The target is a DUF4440 domain-containing protein from Chloroflexota, and the binder is a nanobody. Both chains are numbered sequentially, with no antibody numbering scheme.

Target sequence: MSEANKAVIHRWVKAINEGNADINEELFTPETDFHVPRGTASGREGRREWFLNRLTAFPDIHATIEEQIAAGNKVVSRITFRGTHNGPLGTISPTGKSVEWTIITIDQIENGRILERFGLPDRMNLYRQLGVVTDPTYR

Starting nanobody: QVQLVETGGGLVQPGGSLRLSCTASGFDINSLLSTWYRQAPGKQRELVAVIARGPKSANYTDSVRGRFTISRDNTKNMVYLQMNSLKPEDTAVYYCNVKGPGSWGQGTQVTVSS

Folding the sequences together gives this model.
Amino acid sequence: MSEANKAVIHRWVKAINEGNADINEELFTPETDFHVPRGTASGREGRREWFLNRLTAFPDIHATIEEQIAAGNKVVSRITFRGTHNGPLGTISPTGKSVEWTIITIDQIENGRILERFGLPDRMNLYRQLGVVTDPTYR
Amino acid sequence: QVQLVETGGGLVQPGGSLRLSCTASGFDINSLLSTWYRQAPGKQRELVAVIARGPKSANYTDSVRGRFTISRDNTKNMVYLQMNSLKPEDTAVYYCNVKGPGSWGQGTQVTVSS
């Protein structure tokens, strides 16, 4: 059971690495809840938009699962993304910089589908590498 | 061996249209993310459009949204960029690229001259 739930996240990561948006129909439902700091994204369609936005900003994006913890119907995953910022990222114009950032996800899985995800992306580290923020605790 | 060949560039007046083609050999273009980039003289290469596998799978940089359309013909193993309402700032060498093999073609020149 826990290995099958972990495999769901591996399939999601594999699809990111391949640029395969069909995964969004396979793993998410119209009712899937997504939670990120300061908001909730809407279901399958919101996840598809996120997927394309990341592939647009980082066409060479590569995701690596660093570790996973499974208990009951939940999986916690620590995932590292790498890519080159060659497309727009929201209002941030392409910088050409190579970046690496981490996300932690907590996914509730039922019947091989993700019904709820809480995501905690390390945005400070990403934006610092892109040059759009400075860390005031340094000098 | 993986090869990408861009065609369809040319000289066009502002407001005109062009259709770029990217022919892939050595792999199945439907199985991978396809990307159009462009590079103007003295500038960095920038993304124009992407198309992923699956429905509703295309996206664009803001400067071309609504004017350019990326599409794929799996039977011909080709990806296209339809460029409408062309502007002088669209003048560049246009390249296709695919995720995975990471190949680049030689590019095709688009010149929009007023």

The site comprises a helix-and-loop stretch from Ile16 to Asp22, a helical face bearing Phe51, Leu52, Leu55 and Thr56, and loops around Pro59 and Asn86. The nanobody meets it with all three complementarity-determining regions (CDRs) and with framework residues such as Tyr37 and Leu47. All structures and effects described here are predictions, and binding was never measured.

Each mutant is built on and compared with the reference, the best design up to that point. Mutated positions always belong to the binder.

## Mutant 1: positions 54, 55 and 58

Three CDR2 mutations put lysine in place of Gly54, aspartate in place of Pro55 and valine in place of Ala58. The original residues only graze the target, at Asp22, Arg48 and Leu52. The mutant scores far below the reference and yields no reliable complex. Replacing both glycine and proline may disturb the loop, but no single mutation can be blamed.

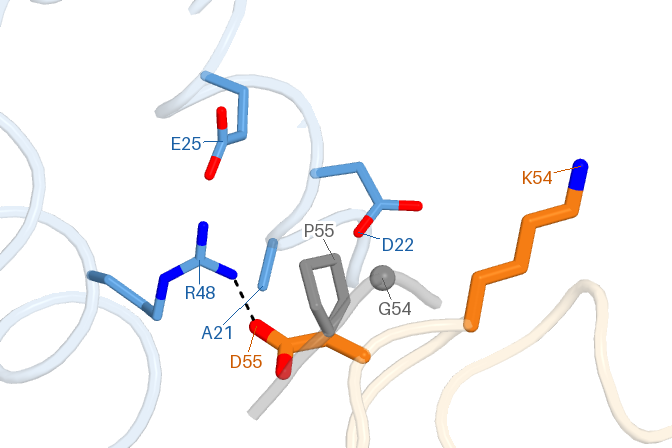
Lysine in place of Gly54 and aspartate in place of Pro55 near target Asp22 and Arg48, with old side chains gray, new ones orange and target residues blue. Here and below, any dashes link polar atoms that lie close in one sampled model; the text goes by what most predictions agree on, which may be fewer bonds.

## Mutant 2: position 52

In CDR2, leucine is put in place of Ala52, which lightly touches target Gly19, Ala21, Leu52 and Leu55. The mutation is predicted to be beneficial and enters the reference. The leucine packs against target Ala21, Phe51, Leu52 and Leu55, probably filling a hydrophobic hollow that alanine leaves partly empty.

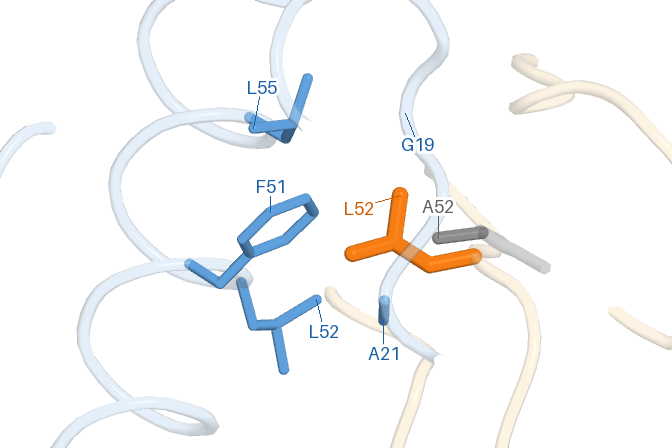
Leucine in place of Ala52, with target Ala21, Phe51, Leu52 and Leu55.

## Mutant 3: position 57

This mutant has aspartate in place of Ser57, a CDR2 residue that brushes target Leu52. It scores below the reference. The aspartate forms a salt bridge with target Arg48, but binder Leu52 loses target Leu55, and binder Lys99 its hydrogen bond to Asn17. The peripheral ion pair seems to come at the expense of central contacts.

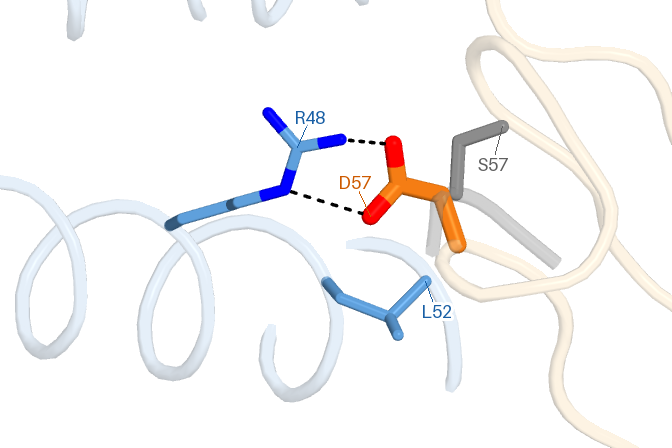
Aspartate in place of Ser57, with target Arg48 and Leu52.

## Mutant 4: positions 53, 57 and 99

Histidine in place of Arg53 and isoleucine in place of Ser57, both in CDR2, accompany arginine in place of Lys99 in CDR3. On the target, Arg53 pairs with Asp22, Ser57 grazes Leu52, and Lys99 hydrogen-bonds to the backbone of Asn17 and Ile61. The combination is predicted to be strongly deleterious. Isoleucine packs against target Leu52 and arginine adds a bond to the Pro59 backbone, but the Asp22 salt bridge and the contact from position 99 to target Leu55 disappear. Either loss could contribute.

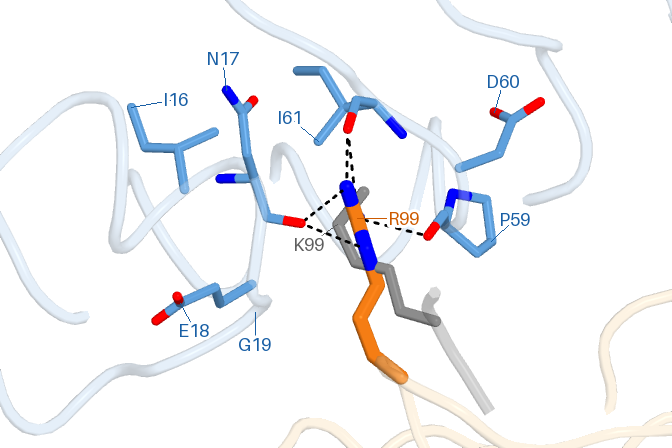
Arginine in place of Lys99, with target Asn17, Pro59, Asp60 and Ile61.

## Mutant 5: position 55

Here CDR2 carries threonine in place of Pro55, which has no consistent target contact. The result scores far below the reference. Threonine only skims target Ala21 and Asp22, while binder Leu52 loses Phe51 and binder Leu47 loses Thr56. Proline may help hold this version of the loop in shape.

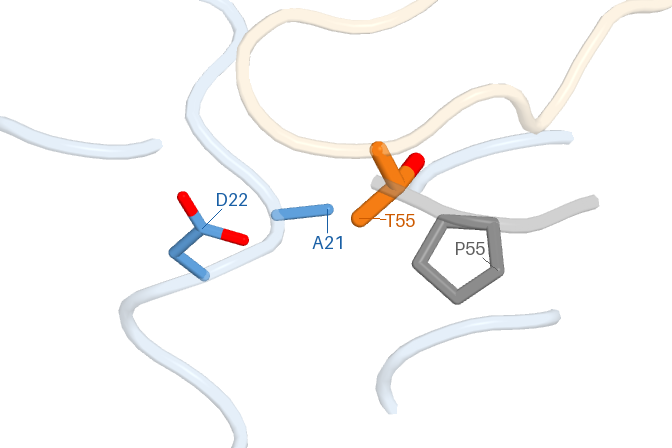
Threonine in place of Pro55 near target Ala21 and Asp22, with the old binder overlaid on the new pose.

## Mutant 6: position 99

Valine is introduced in place of Lys99, which lies against target Asn17, Glu18, Leu55 and Ile61 and makes two hydrogen bonds to the target backbone. The predicted effect is strongly deleterious. Valine makes only faint contact with target Asn17 and Pro59, presumably because it lacks both lysine's reach and its hydrogen-bonding amine.

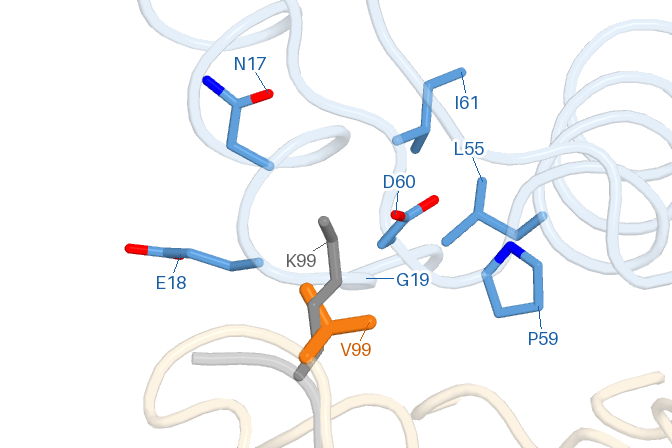
Valine in place of Lys99, with target Asn17, Glu18, Leu55 and Ile61.

## Mutant 7: position 32

CDR1 receives tyrosine in place of Leu32, a residue in marginal contact with target Glu18. This mutant scores below the reference. The ring packs against Glu18 and binder Lys56 gains a salt bridge with target Glu45, so the contacts do not explain the decline.

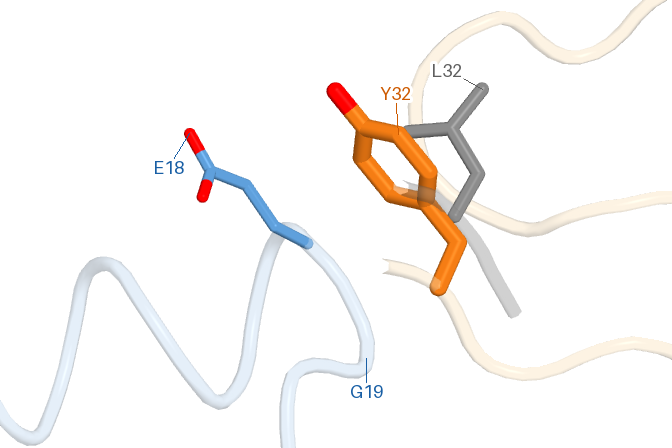
Tyrosine in place of Leu32, with target Glu18 and Gly19.

## Mutant 8: position 52

Tyrosine in place of Leu52 alters the side chain seated among target Ala21, Phe51, Leu52 and Leu55. It is predicted to be strongly deleterious. No dependable binding pose emerges, possibly because a rigid ring with a polar tip fits this hollow poorly.

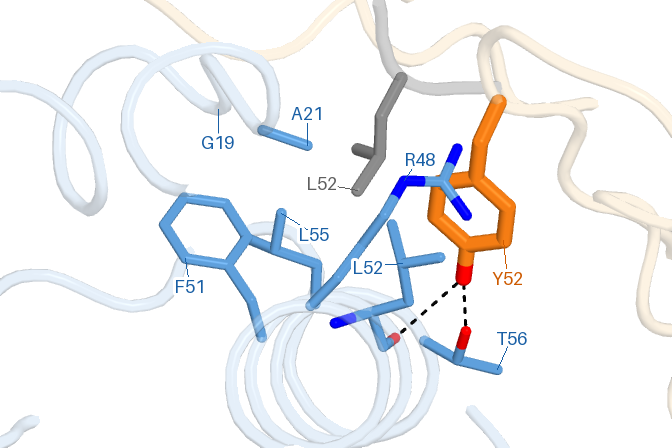
Tyrosine in place of Leu52, with target Ala21, Phe51, Leu52 and Leu55.

## Mutant 9: position 53

The mutation is leucine in place of Arg53, the salt-bridge partner of target Asp22. The mutant scores far below the reference. Leucine hardly reaches target Asp22 or Arg48, and packing against Leu55, Thr56 and Asn86 is lost elsewhere. Leaving Asp22 without a positive partner is a plausible cause.

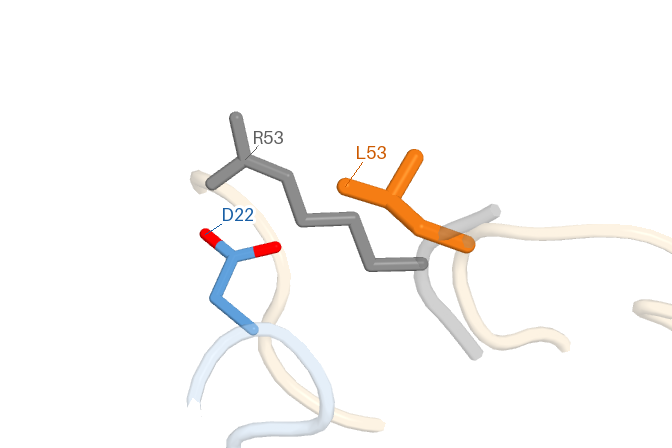
Leucine in place of Arg53 near target Asp22, with the old binder overlaid on the new pose.

## Mutant 10: position 54

Leucine in place of Gly54 adds a side chain where the binder just touches target Asp22. The prediction is strongly deleterious. The leucine makes only glancing contacts, while binder Leu52 loses target Leu55 and binder Tyr37 loses Asn86. The loop may need a backbone conformation that glycine adopts more easily.

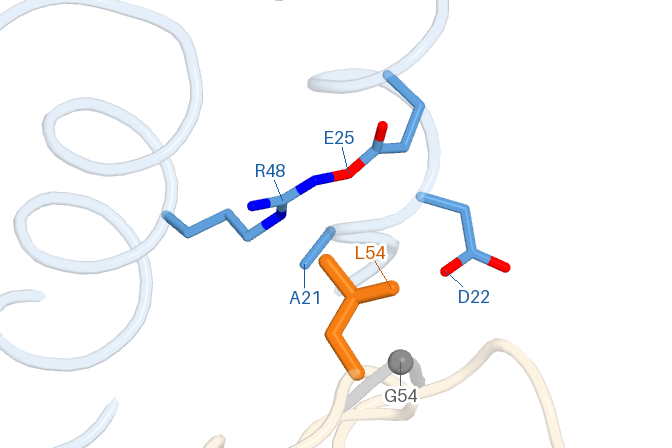
Leucine in place of Gly54, with target Ala21, Asp22 and Arg48.

## Mutant 11: positions 52, 54 and 99

This mutant combines isoleucine in place of Leu52, glutamine in place of Gly54 and arginine in place of Lys99. The old residues respectively fill the hollow, graze target Asp22 and bond to the target backbone. It scores far below the reference. Isoleucine keeps leucine's contacts, glutamine finds no stable partner, and arginine retains the hydrogen bonds but loses packing against target Leu55 and Ile61. Removing the glycine is a reasonable suspect, though the effects are not separable.

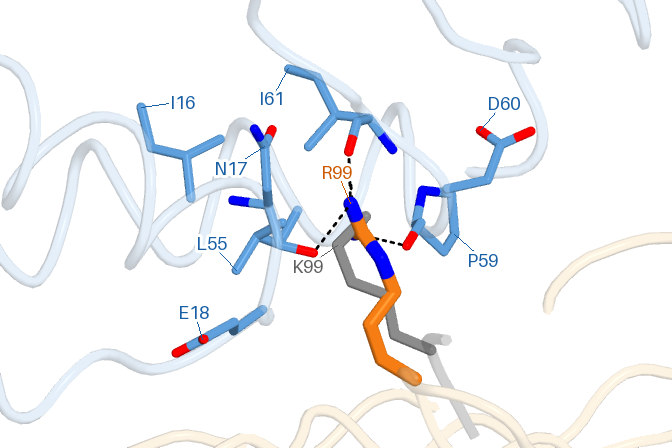
Arginine in place of Lys99, with target Asn17, Leu55, Pro59 and Ile61.

## Mutant 12: position 52

Phenylalanine is put in place of Leu52, the occupant of the hydrophobic hollow. This mutation is predicted to be strongly deleterious. The ring contacts target Ala21 and Leu52 but no longer Phe51 or Leu55, suggesting that shape matters here as well as hydrophobicity.

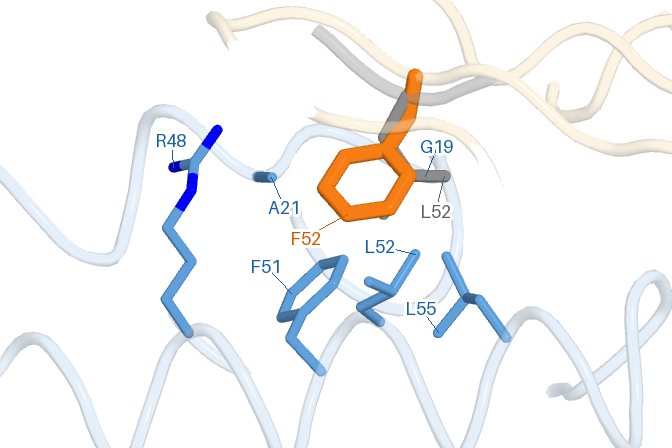
Phenylalanine in place of Leu52, with target Ala21, Phe51, Leu52 and Leu55.

## Mutant 13: position 33

CDR1 has alanine in place of Leu33, which rests against target Gly19 and Leu55. The mutant scores above the reference and replaces it. Alanine gives up Leu55 but keeps Gly19, and its backbone hydrogen-bonds to that of target Glu18. Binder Leu52 also gains contact with Gly19. The smaller side chain probably lets the two backbones approach more closely.

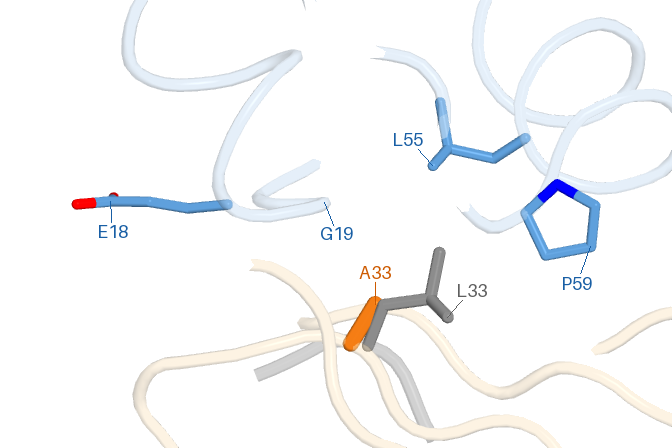
Alanine in place of Leu33, with target Glu18, Gly19 and Leu55.

## Mutant 14: position 55

Threonine in place of Pro55 is now examined alongside Ala33, where the proline lightly touches target Asp22 and Arg48. It is predicted to be deleterious. Threonine grazes target Ala21 and Asp22, binder Arg53 switches its salt bridge from Asp22 to Glu18, and binder Leu52 loses Gly19. These shifts suggest a rearranged loop.

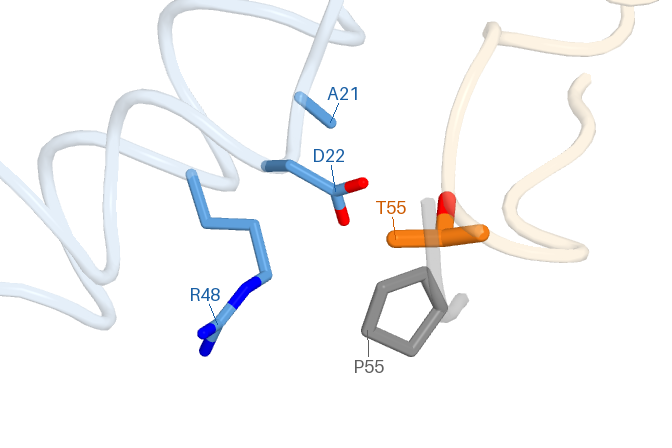
Threonine in place of Pro55, with target Ala21, Asp22 and Arg48.

## Mutant 15: positions 53, 54 and 59

CDR2 takes tyrosine in place of Arg53, aspartate in place of Gly54 and leucine in place of Asn59. Arg53 pairs with target Asp22 and bonds through its backbone to Gly19 and Ala21; Gly54 brushes Asp22, and Asn59 hydrogen-bonds to target Thr56. The mutant scores far below the reference, and its placement on the target is uncertain. Lost polar interactions, the missing glycine and a negative charge near Asp22 could each contribute.

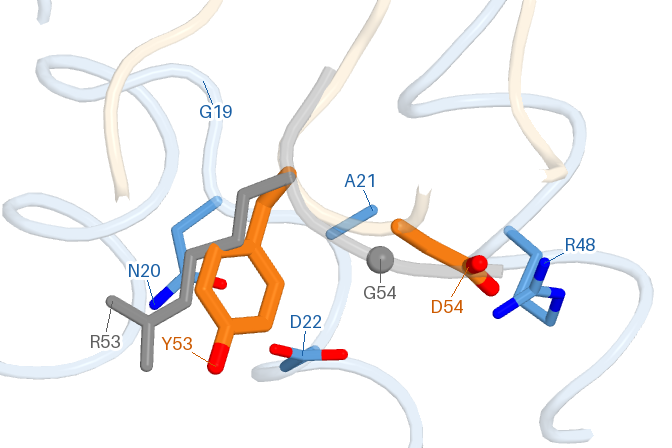
Tyrosine in place of Arg53 and aspartate in place of Gly54 near target Asn20, Ala21 and Asp22, with the mutant overlaid on the reference pose.

## Mutant 16: position 52

Phenylalanine in place of Leu52 is revisited with Ala33 present, where the leucine contacts target Gly19, Ala21, Phe51, Leu52 and Leu55. The predicted effect is deleterious. Only target Leu52 and Leu55 remain in contact with the ring, which again appears to fit less well than leucine.

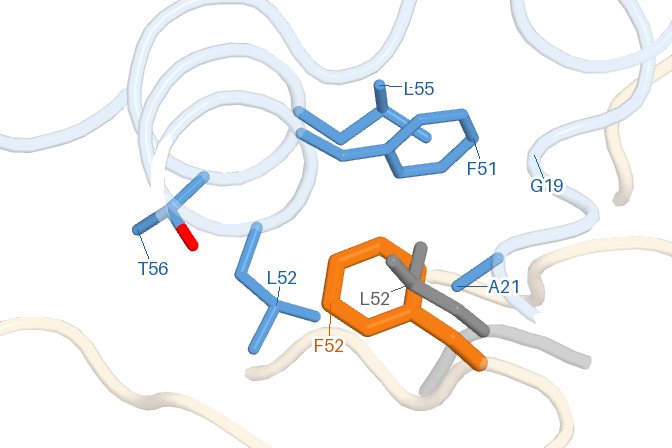
Phenylalanine in place of Leu52, with target Gly19, Ala21, Phe51, Leu52 and Leu55.

## Mutant 17: positions 31, 53 and 55

Lysine in place of Ser31 in CDR1 is combined with glycine in place of Arg53 and threonine in place of Pro55. On the target, Ser31 skims Glu18, Arg53 packs against Asn20 and pairs with Asp22, and Pro55 grazes Asp22 and Arg48. The combination is predicted to be beneficial and becomes the reference.

Lys31 takes over both the Asn20 contact and the Asp22 salt bridge, Gly53 keeps the backbone hydrogen bonds to Gly19 and Ala21, and Thr55 packs against Ala21. Supplying the charge from CDR1 may free CDR2 to settle differently. Threonine is deleterious alone, so its effect may depend on its neighbours, and no mutation can be credited individually.

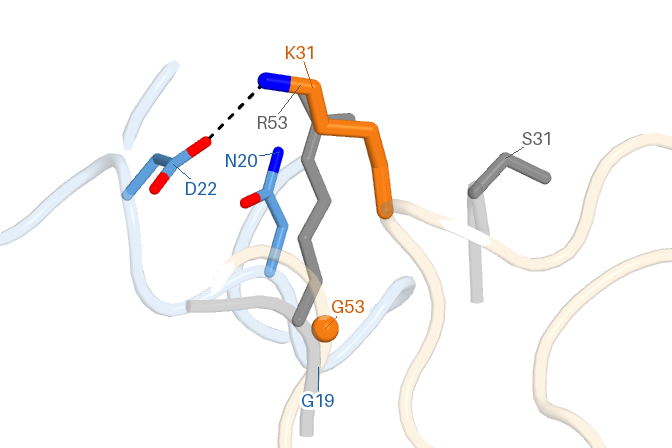
Glycine in place of Arg53 and lysine in place of Ser31, with target Gly19, Asn20 and Asp22.

## Mutant 18: position 99

Proline is put in place of Lys99, which lies along target Asn17, Glu18 and Leu55 and bonds to the Ile61 backbone. The mutant scores below the reference. Proline keeps only Glu18, and binder Leu52 loses Phe51. Like valine, it probably lacks the length and donor group this position needs.

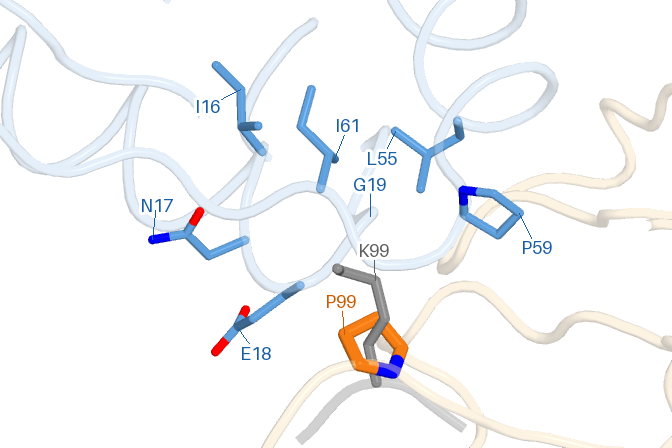
Proline in place of Lys99, with target Asn17, Glu18, Leu55 and Ile61.

## The resulting design

Mutant 17 is the best design overall. It carries Lys31, Ala33, Leu52, Gly53 and Thr55, scores far above the starting nanobody and has a confidently predicted interface.

Final nanobody: QVQLVETGGGLVQPGGSLRLSCTASGFDINKLASTWYRQAPGKQRELVAVILGGTKSANYTDSVRGRFTISRDNTKNMVYLQMNSLKPEDTAVYYCNVKGPGSWGQGTQVTVSS

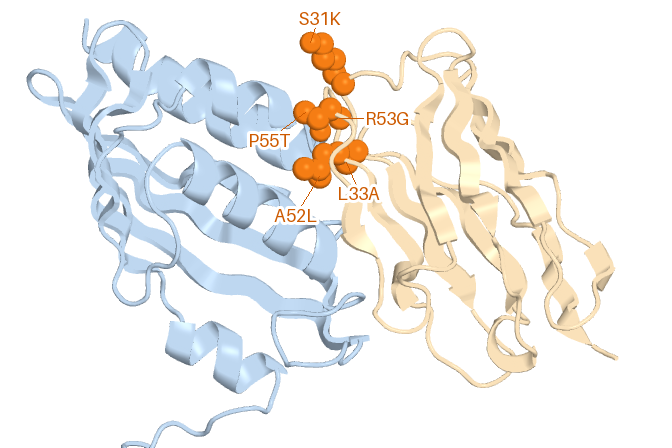
The final complex, with the target pale blue, the binder pale orange and side chains that differ from the start as orange spheres.

## What the target asks of a binder

The predictions favor leucine at binder position 52, filling the hollow formed by target Ala21, Phe51, Leu52 and Leu55. They favor a small residue at 33, close to the target backbone at Glu18 and Gly19, and lysine at 99, reaching past Asn17 to the Ile61 backbone. Target Asp22 appears to want a positive partner, supplied by either Arg53 or, with Gly53 and Thr55, Lys31. Binder Tyr37, Leu47, Val50 and Asn59 cover the surface from target Thr56 and Pro59 to Asn86 throughout much of the series, although none is mutated alone.

The predictions disfavor aromatic rings at 52, short nonpolar residues at 99, replacing Gly54, and removing Arg53 or Pro55 without accompanying changes. Added peripheral contacts, such as those of Tyr32 and Asp57, do not by themselves make a better design.